# A minibinder on the surface of a MarR family regulator

The binder covers a largely helical surface of a bacterial MarR family winged helix-turn-helix transcriptional regulator. The surface takes in two helices and their connecting loop near the target's C-terminus, plus a charged patch from earlier in the chain.

Target sequence: MNEYDVLKLENQLCFPLYAAAKEVTRLYTPYLNKIGLTYTQYIVMMVVWDEQEVVVKELGRRLYLDTGTLTPLLKKLEKKGLISLSPLPDDRRSVVVKVTEQGMRLREEAKDIPEKVGSCIPLDRQEAQYLYQEMYKILDKIQGQDKNKIRKE

Starting design, a 90-residue minibinder: GETLADALRRDESPDFLRLKRIALRVLREAGLERLARKLERANNEFGIFYILQVYKIRPDFLPAARRIVREALAAGVESPTVEYKRENLR

Here is the predicted structure of the unmutated complex.
């Protein structure tokens, strides 16, 4: 057994996770292009369609996006008229994202996208439920480790 | 064959509906009406699992989440969500 076999691509779980996520995300592109959104703008809109308003920090936590990534996304969505950004009255360092009337109208154009993309993904209900739970299990464990880690430098 | 679109459709199984009823009652008894409204719109196990996962860090939600799982187990509900949370909410 070669001591470097552990470095072979075929022996890695990380690659199929990365590749599958990219390919599934790419399936959204033709539908999202019709409504003027990138995938990351789309997942932001899904949260604000449901919540109507949300603090930026909470949005970042729910989407696993840091502020440096999230801020430019939000500014583009605001420029499109789909959301508004305002500081909280009592804490001007906390920014609130609110969906606009135009943003809510866009929800109607997006409502069929999940079914259309889902029809391209060959998973039955049991497989989909298992994968969904395993993905959140991984995310929960990694996020939990970050919370429990003392800064090690 | 079957696709993820089929998996995302409304679940009308007795176990799902029973889980949903238990969860709604527990959330309303705990005064968590906003979360109850979100759960009421859940159409399948993904929706219930997501609510339990996203809000589990809230101190006011965690006791209710544990009660939901405990009562569903006691009622004999067969649910992937309940089985997962049994191991993670003990």
């Amino acid at each position: 057994m070669n001591e470097y076999d552990v470095l072979k691509l075929e022996n890695q779980l990380c690659f199929p996770l990365y590749a599958a996520a990219k390919e599934v995300t790419r399936l959204y592109t033709p539908y999202l292009n019709k409504i003027g959104l990138t995938y990351t703008q789309y997942i932001v809109m899904m949260v604000v369609w449901d919540e109507q308003e949300v603090v930026v920090k909470e949005l970042g936590r729910r989407l696993y996006l840091d502020t440096g990534t999230l801020t430019p996304l939000l500014k583009k969505l605001e420029k499109k008229g789909l959301i508004s950004l305002s500081p909280l009255p009592d804490d001007r360092r906390s920014v609130v994202v609110k969906v606009t009337e135009q943003g809510m109208r866009l929800r109607e154009e997006a409502k069929d996208i999940p079914e259309k993309v889902g029809s391209c993904i060959p998973l039955d209900r049991q497989e989909a439920q298992y994968l969904y739970q395993e993905m959140y299990k991984i995310l929960d464990k990694i996020q939990g480790q970050d919370k429990n880690k003392i800064r090690k430098e | 064959g079957e696709t993820l679109a089929d998996a995302l459709r409304r679940d009308e199984s007795p176990d799902f509906l029973r889980l949903k009823r238990i969860a709604l009652r527990v959330l309303r008894e705990a005064g968590l009406e906003r979360l109850a409204r979100k759960l009421e719109r859940a159409n399948n196990e993904f929706g219930i699992f997501y609510i339990l996962q996203v809000y589990k860090i809230r101190p006011d939600f965690l006791p209710a989440a544990r009660r939901i799982v405990r009562e569903a187990l006691a009622a004999g509900v067969e649910s992937p969500t309940v089985e997962y949370k049994r191991e993670n909410l003990r």

Every structure and binding outcome here comes from prediction, and none from measurement. Each design is built on the current lead, the best design so far, and compared with it.

## The margins of the interface

Could L8Y weaken the predicted interaction with the target? Unlikely; it is expected to strengthen it. L8, in binder helix 1, makes no lasting contact, whereas tyrosine rests against target P114. Aromatic rings pack well on proline, which may explain the gain, even though binder I57 stops packing on target R61. L8Y is carried forward.

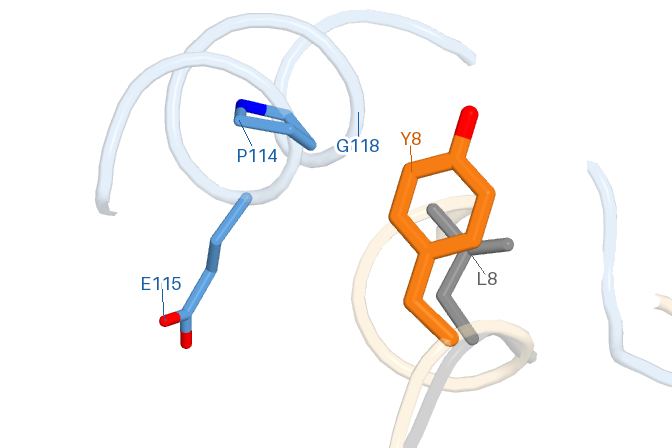
L8Y near target P114, E115 and G118, with the old side chain in gray, the new one in orange and target residues in blue. The close-ups each come from a single predicted structure, whose polar contacts are dashed; the text counts only contacts that most of the models share.

Is K85F predicted to be affinity-enhancing, affinity-reducing or affinity-neutral? Affinity-neutral. Neither side chain engages the target from this spot in binder helix 6. Elsewhere, binder E45 and F46 gain contacts with target Q129, while binder R34, Q53 and Y55 lose hydrogen bonds. These changes may roughly cancel, and the current lead stays.

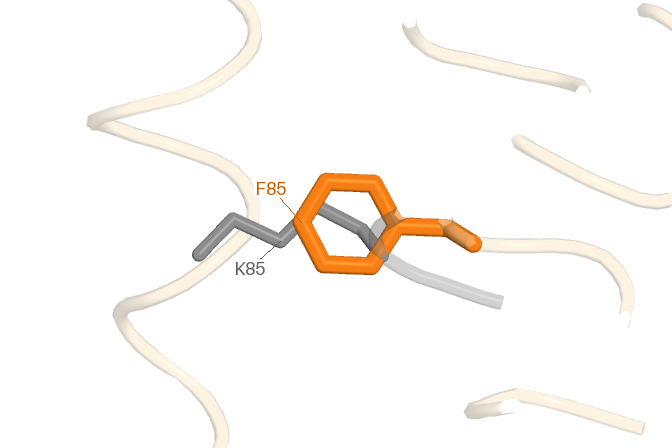
K85F, with no target residue close enough to be drawn.

Does I57P make a better or a worse binder? A better one, by prediction. In the loop after binder helix 4, isoleucine only grazes target I150, and proline only grazes target R61. Binder P80 also loses its backbone hydrogen bond to target Q133, so the contacts do not explain the gain. Proline may help by stiffening the loop. I57P joins the current lead.

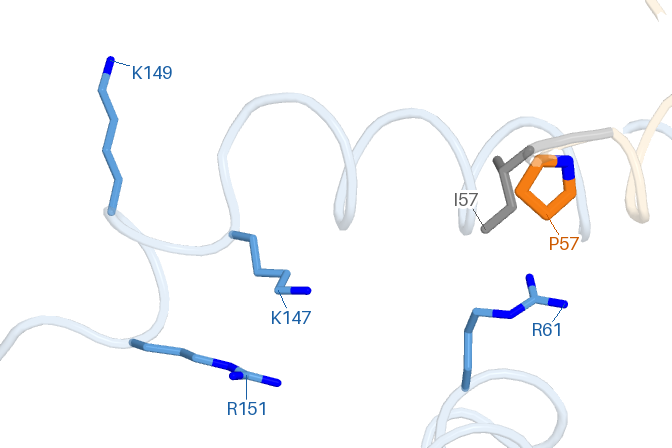
I57P with target R61, K147, K149 and R151.

## Helix 4 and the outlying positions

Does Y50R make the modelled binder stickier to the target? No, much less sticky. Y50, in binder helix 4, packs on target Y136. Arginine touches both target Y132 and Y136, but the binder shifts position. Binder P80 recovers its hydrogen bond, while binder K38 and K56 lose salt bridges to target D50 and D140. A flexible positive side chain may be a poor replacement for a ring so near target R62. Y50 stays.

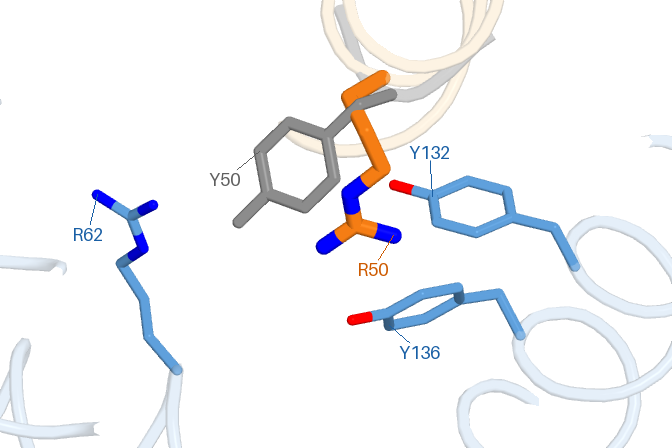
Y50R with target R62, Y132 and Y136.

How does R10E/K85F/N88A affect the computed favourability of binding? It goes up. Binder loop position 10 only brushes target R125 before and after, and positions 85 and 88 in helix 6 make no stable contact. Nearby, binder P80 regains its backbone hydrogen bond to target Q133, and binder Y84 forms one to the backbone of target K137.

Replacing a positive charge with a negative one near R125 could help, and K85F alone was neutral on an earlier lead. Still, no single substitution can take the credit, and all three are carried forward.

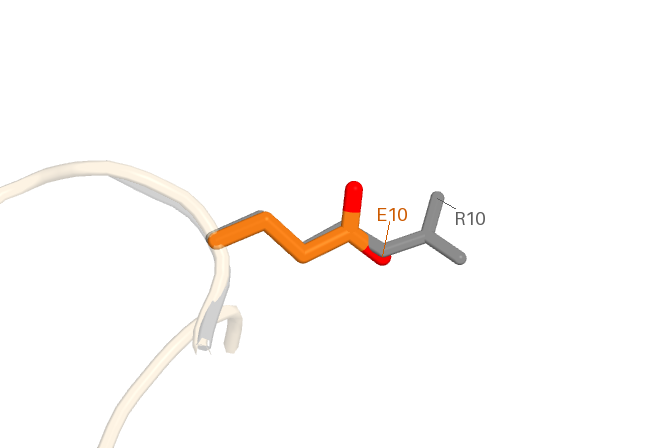
R10E, with no target residue close enough to be drawn.

## Around target D124 and R125

Is the A7L variant expected to bind less or more avidly than the current lead? Far less avidly. A7, in binder helix 1, packs on target R125 and hydrogen-bonds to it through the backbone. Leucine keeps the packing but loses the bond, perhaps because its bulk displaces the helix. New contacts from binder Y8 to target E115 and binder T81 to target Q133 do not compensate, so A7 stays.

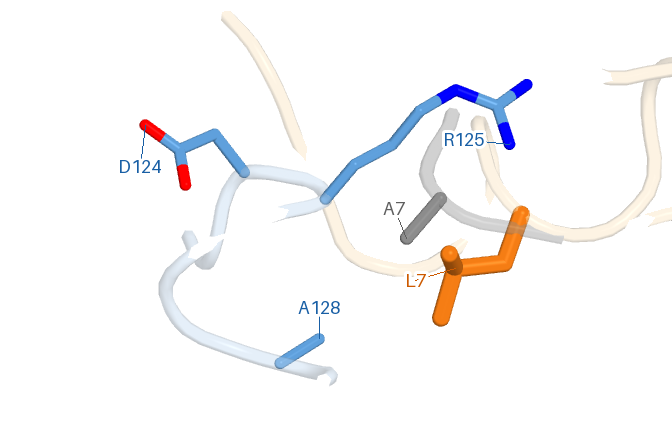
A7L with target D124, R125 and A128.

Could R9M/E10H/R34H weaken the interaction? Yes, the prediction is that it does. In the binder loop, M9 preserves the backbone hydrogen bond to target R125, and position 10 remains marginal. The clearest change is in binder helix 3, where R34 forms a salt bridge with target E51 and a hydrogen bond to its backbone. Histidine, shorter and mostly uncharged, makes neither. That is a plausible cause, though it is not isolated. The current lead is kept.

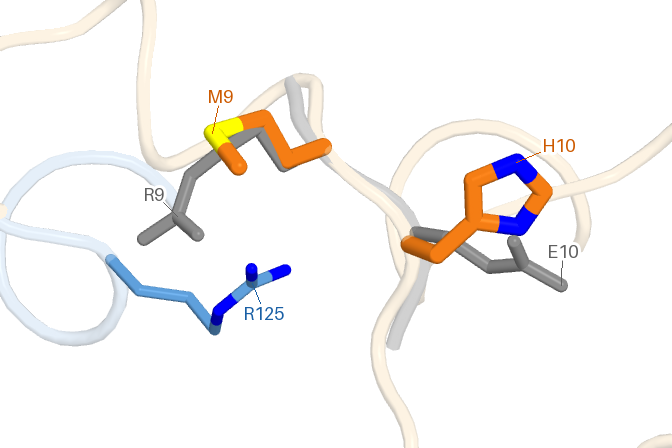
R9M and E10H with target R125.

Which category fits E2D/D6L/Y50R: enhancing, reducing or neutral for predicted affinity? Strongly affinity-reducing. Near the binder's N-terminus, D2 still packs on target D124 without the close like-charge approach of E2. L6 forms a backbone hydrogen bond to target R125, which D6 hardly reaches, and binder R9 gains a salt bridge with target E115.

In helix 4, R50 packs on target Y136 and bonds to the backbone of target R62, but binder Q53 loses its packing on Y136. Given its earlier result alone, Y50R is the likeliest cause and could mask any benefit from the others. None is kept.

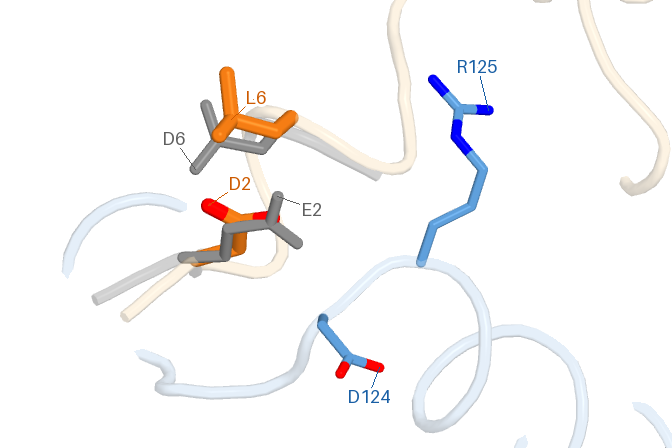
E2D and D6L with target D124 and R125.

Would you expect A7E to give a better or a worse binder? A much worse one, according to the prediction. Glutamate forms a salt bridge with target R125 and packs on it and on target A128. As with leucine, however, the backbone hydrogen bond to R125 disappears, and binder E2 also leaves target D124. Close backbone approach seems to matter more here than a matching charge. Alanine remains.

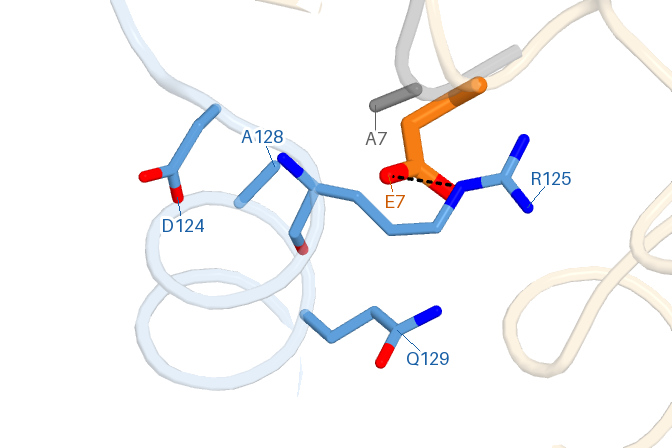
A7E with target D124, R125, A128 and Q129.

Does E2Q make the binder stickier? No, it is modelled as about equally sticky. Binder E2 packs on target D124 despite their shared negative charge. Glutamine removes that repulsion but only skims target P122, L123 and D124. The relief may be offset by lost packing, or this loop position may matter little. The current lead stands.

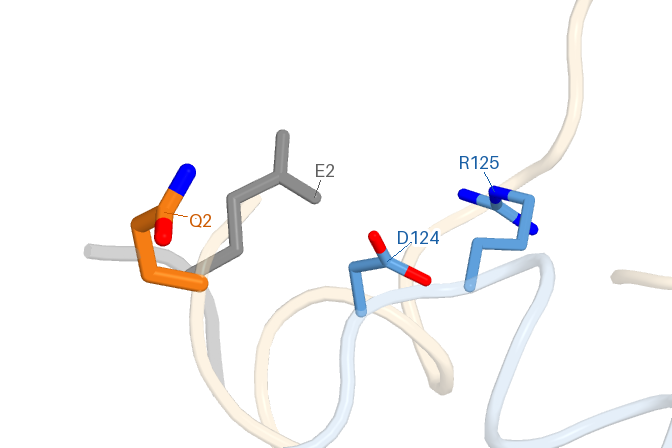
E2Q with target D124 and R125.

## The aromatic face and helix 1

What does E10Q/F49Q/T81L do to the predicted favourability of binding? It lowers it. F49, in binder helix 4, lies against target Y132, Q133 and Y136. Glutamine adds a hydrogen bond to target Q129 but loses Y136, while binder positions 10 and 81 remain peripheral. Binder R9 gains a salt bridge with target E115, but binder P80 stops packing on Q129 and binder Y84 loses its bond to target K137. Loss of the aromatic ring is a reasonable suspect, though the substitutions cannot be separated. All are dropped.

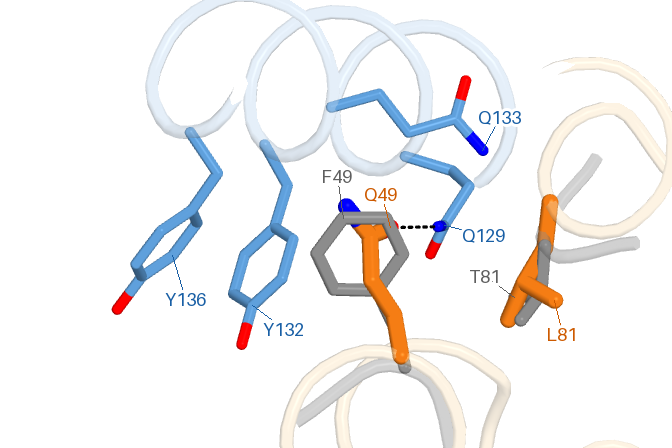
F49Q and T81L with target Q129, Y132, Q133 and Y136.

Should A7K/Y8M/F49A bind less or more avidly than the current lead? Far less avidly, the prediction suggests. No reliable bound arrangement emerges, so the new contacts cannot be read. The design enlarges the alanine beside target R125, removes the ring on target P114 and strips the phenylalanine from target Y132, Q133 and Y136. Any of these could contribute, and the current lead is unchanged.

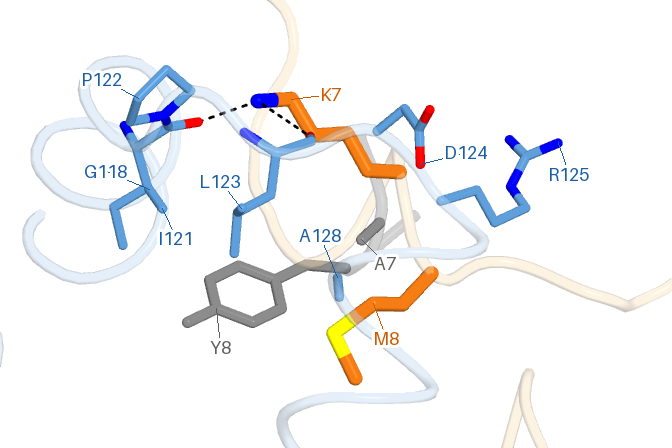
A7K and Y8M with target G118, I121, P122, L123, D124, R125 and A128.

Could Y50F weaken the interaction? Yes, it is predicted to weaken it greatly. Binder Y50 packs on target Y136, whereas phenylalanine makes only glancing contact with target R62, Y132 and Y136. The missing hydroxyl may help to seat the ring: it bonds to R62 in the starting design, although not steadily in the current lead. Neither a plain ring nor arginine reproduces what tyrosine offers, so Y50 stays.

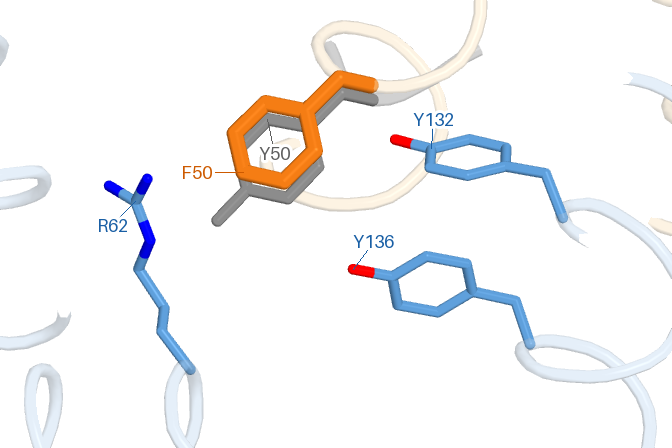
Y50F with target R62, Y132 and Y136.

Does L4N count as enhancing, reducing or neutral for computed affinity? It is sharply affinity-reducing. In binder helix 1, both residues form backbone-to-backbone hydrogen bonds with target G118, I121 and L123, and both pack on G118 and I121. Yet with asparagine, binder A5 loses its packing on target E115 and binder A7 loses its bond to target R125. A polar amide probably suits this hydrophobic spot poorly and unsettles the helix. Binder Y84 gains a hydrogen bond to target D140, but that is not enough, and leucine stays.

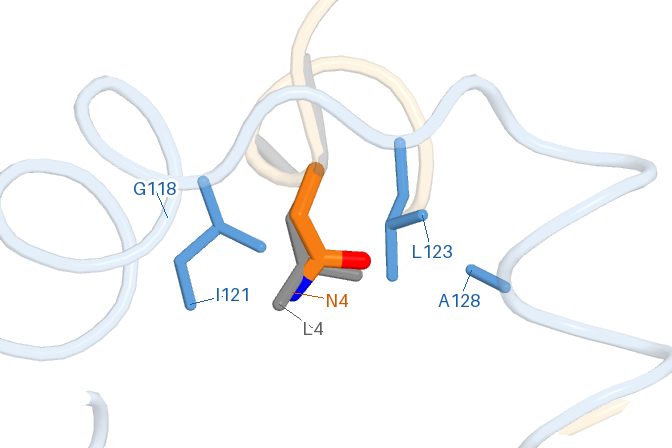
L4N with target G118, I121, L123 and A128.

## The charged contacts

Does Q53L turn this into a better or a worse binder? A worse one, as modelled. Q53, in binder helix 4, packs on target Y136 and hydrogen-bonds to target D140. Leucine manages only the packing, and binder Y84 also loses its bond to the backbone of target K137. The site appears to need a polar tip facing the aspartate, so glutamine is retained.

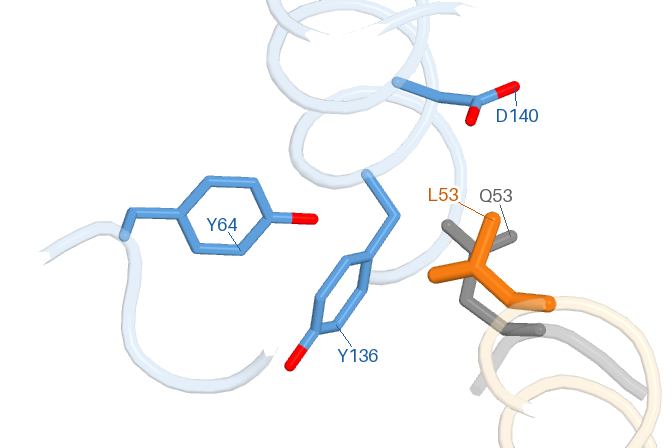
Q53L with target Y64, Y136 and D140.

Is K38Y predicted to make the binder stickier? No, far less sticky. From binder helix 3, K38 forms salt bridges with target D50 and E51 and a hydrogen bond to the D50 backbone. Tyrosine packs on D50 and hydrogen-bonds to it, but has no charge to offer the acidic pair. The lost salt bridges probably explain the drop, and lysine stays.

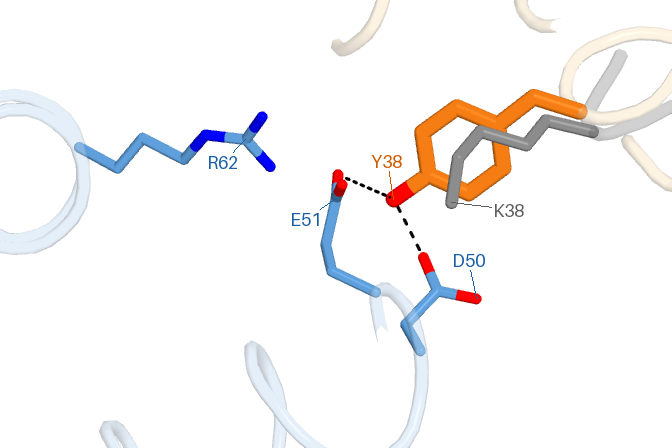
K38Y with target D50, E51 and R62.

How is the expected favourability of binding affected by A7G? It goes down, though less than with leucine or glutamate. Glycine keeps the backbone hydrogen bond to target R125 but loses the packing, and it may also loosen binder helix 1. The close like-charge approach of binder E2 to target D124 disappears, without rescuing the design. Alanine seems small enough to allow the bond and large enough to pack, and it is kept.

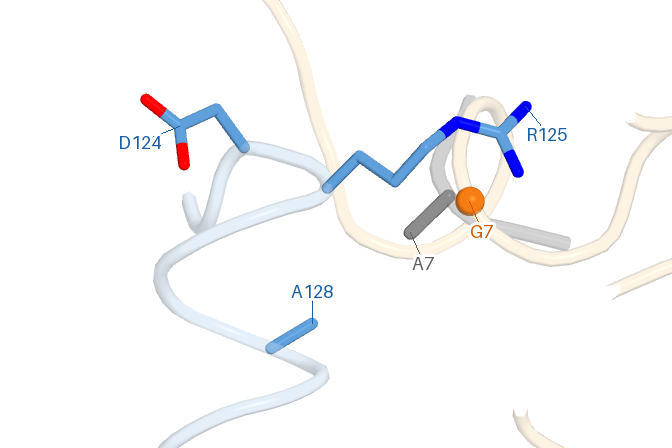
A7G with target D124, R125 and A128.

## What this target wants from a binder

The best design overall carries L8Y/R10E/I57P/K85F/N88A. It is predicted to bind far better than the starting design, with a confidently modelled interface.

Final sequence: GETLADAYREDESPDFLRLKRIALRVLREAGLERLARKLERANNEFGIFYILQVYKPRPDFLPAARRIVREALAAGVESPTVEYFREALR

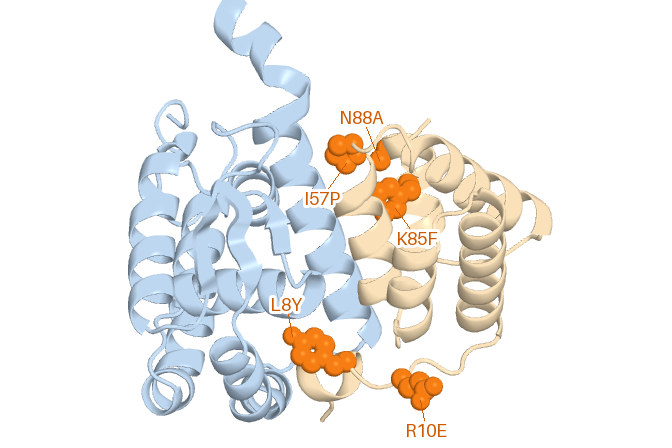
The final complex, with the target in pale blue, the binder in pale orange and side chains that differ from the start as orange spheres.

The predictions favour a binder whose helix 1 sits close against the target stretch from P114 to R125. That calls for hydrophobic leucine at binder position 4, alanine at 7 and tyrosine at 8, with the backbone able to hydrogen-bond to the target loop and R125.

On helix 4, they favour tyrosine specifically at position 50 and polar glutamine at 53, against target Y136 and D140. Binder F46 and F49 complete the aromatic face around target Y132, though F46 is never varied and F49 changes only in combinations. Positive side chains suit the acidic sites: K38 facing target D50 and E51 has the clearest support, with R34 at target E51 and K56 at target D140 supported less directly. At the margins, P57 is favoured, as are E10, F85 and A88 taken together.

The predictions argue against enlarging or shrinking A7, putting a polar amide at 4, replacing Y50, or removing the charge at 38 or the polar tip at 53. A new salt bridge or hydrogen bond is no assurance of better predicted binding when it comes at the expense of these contacts.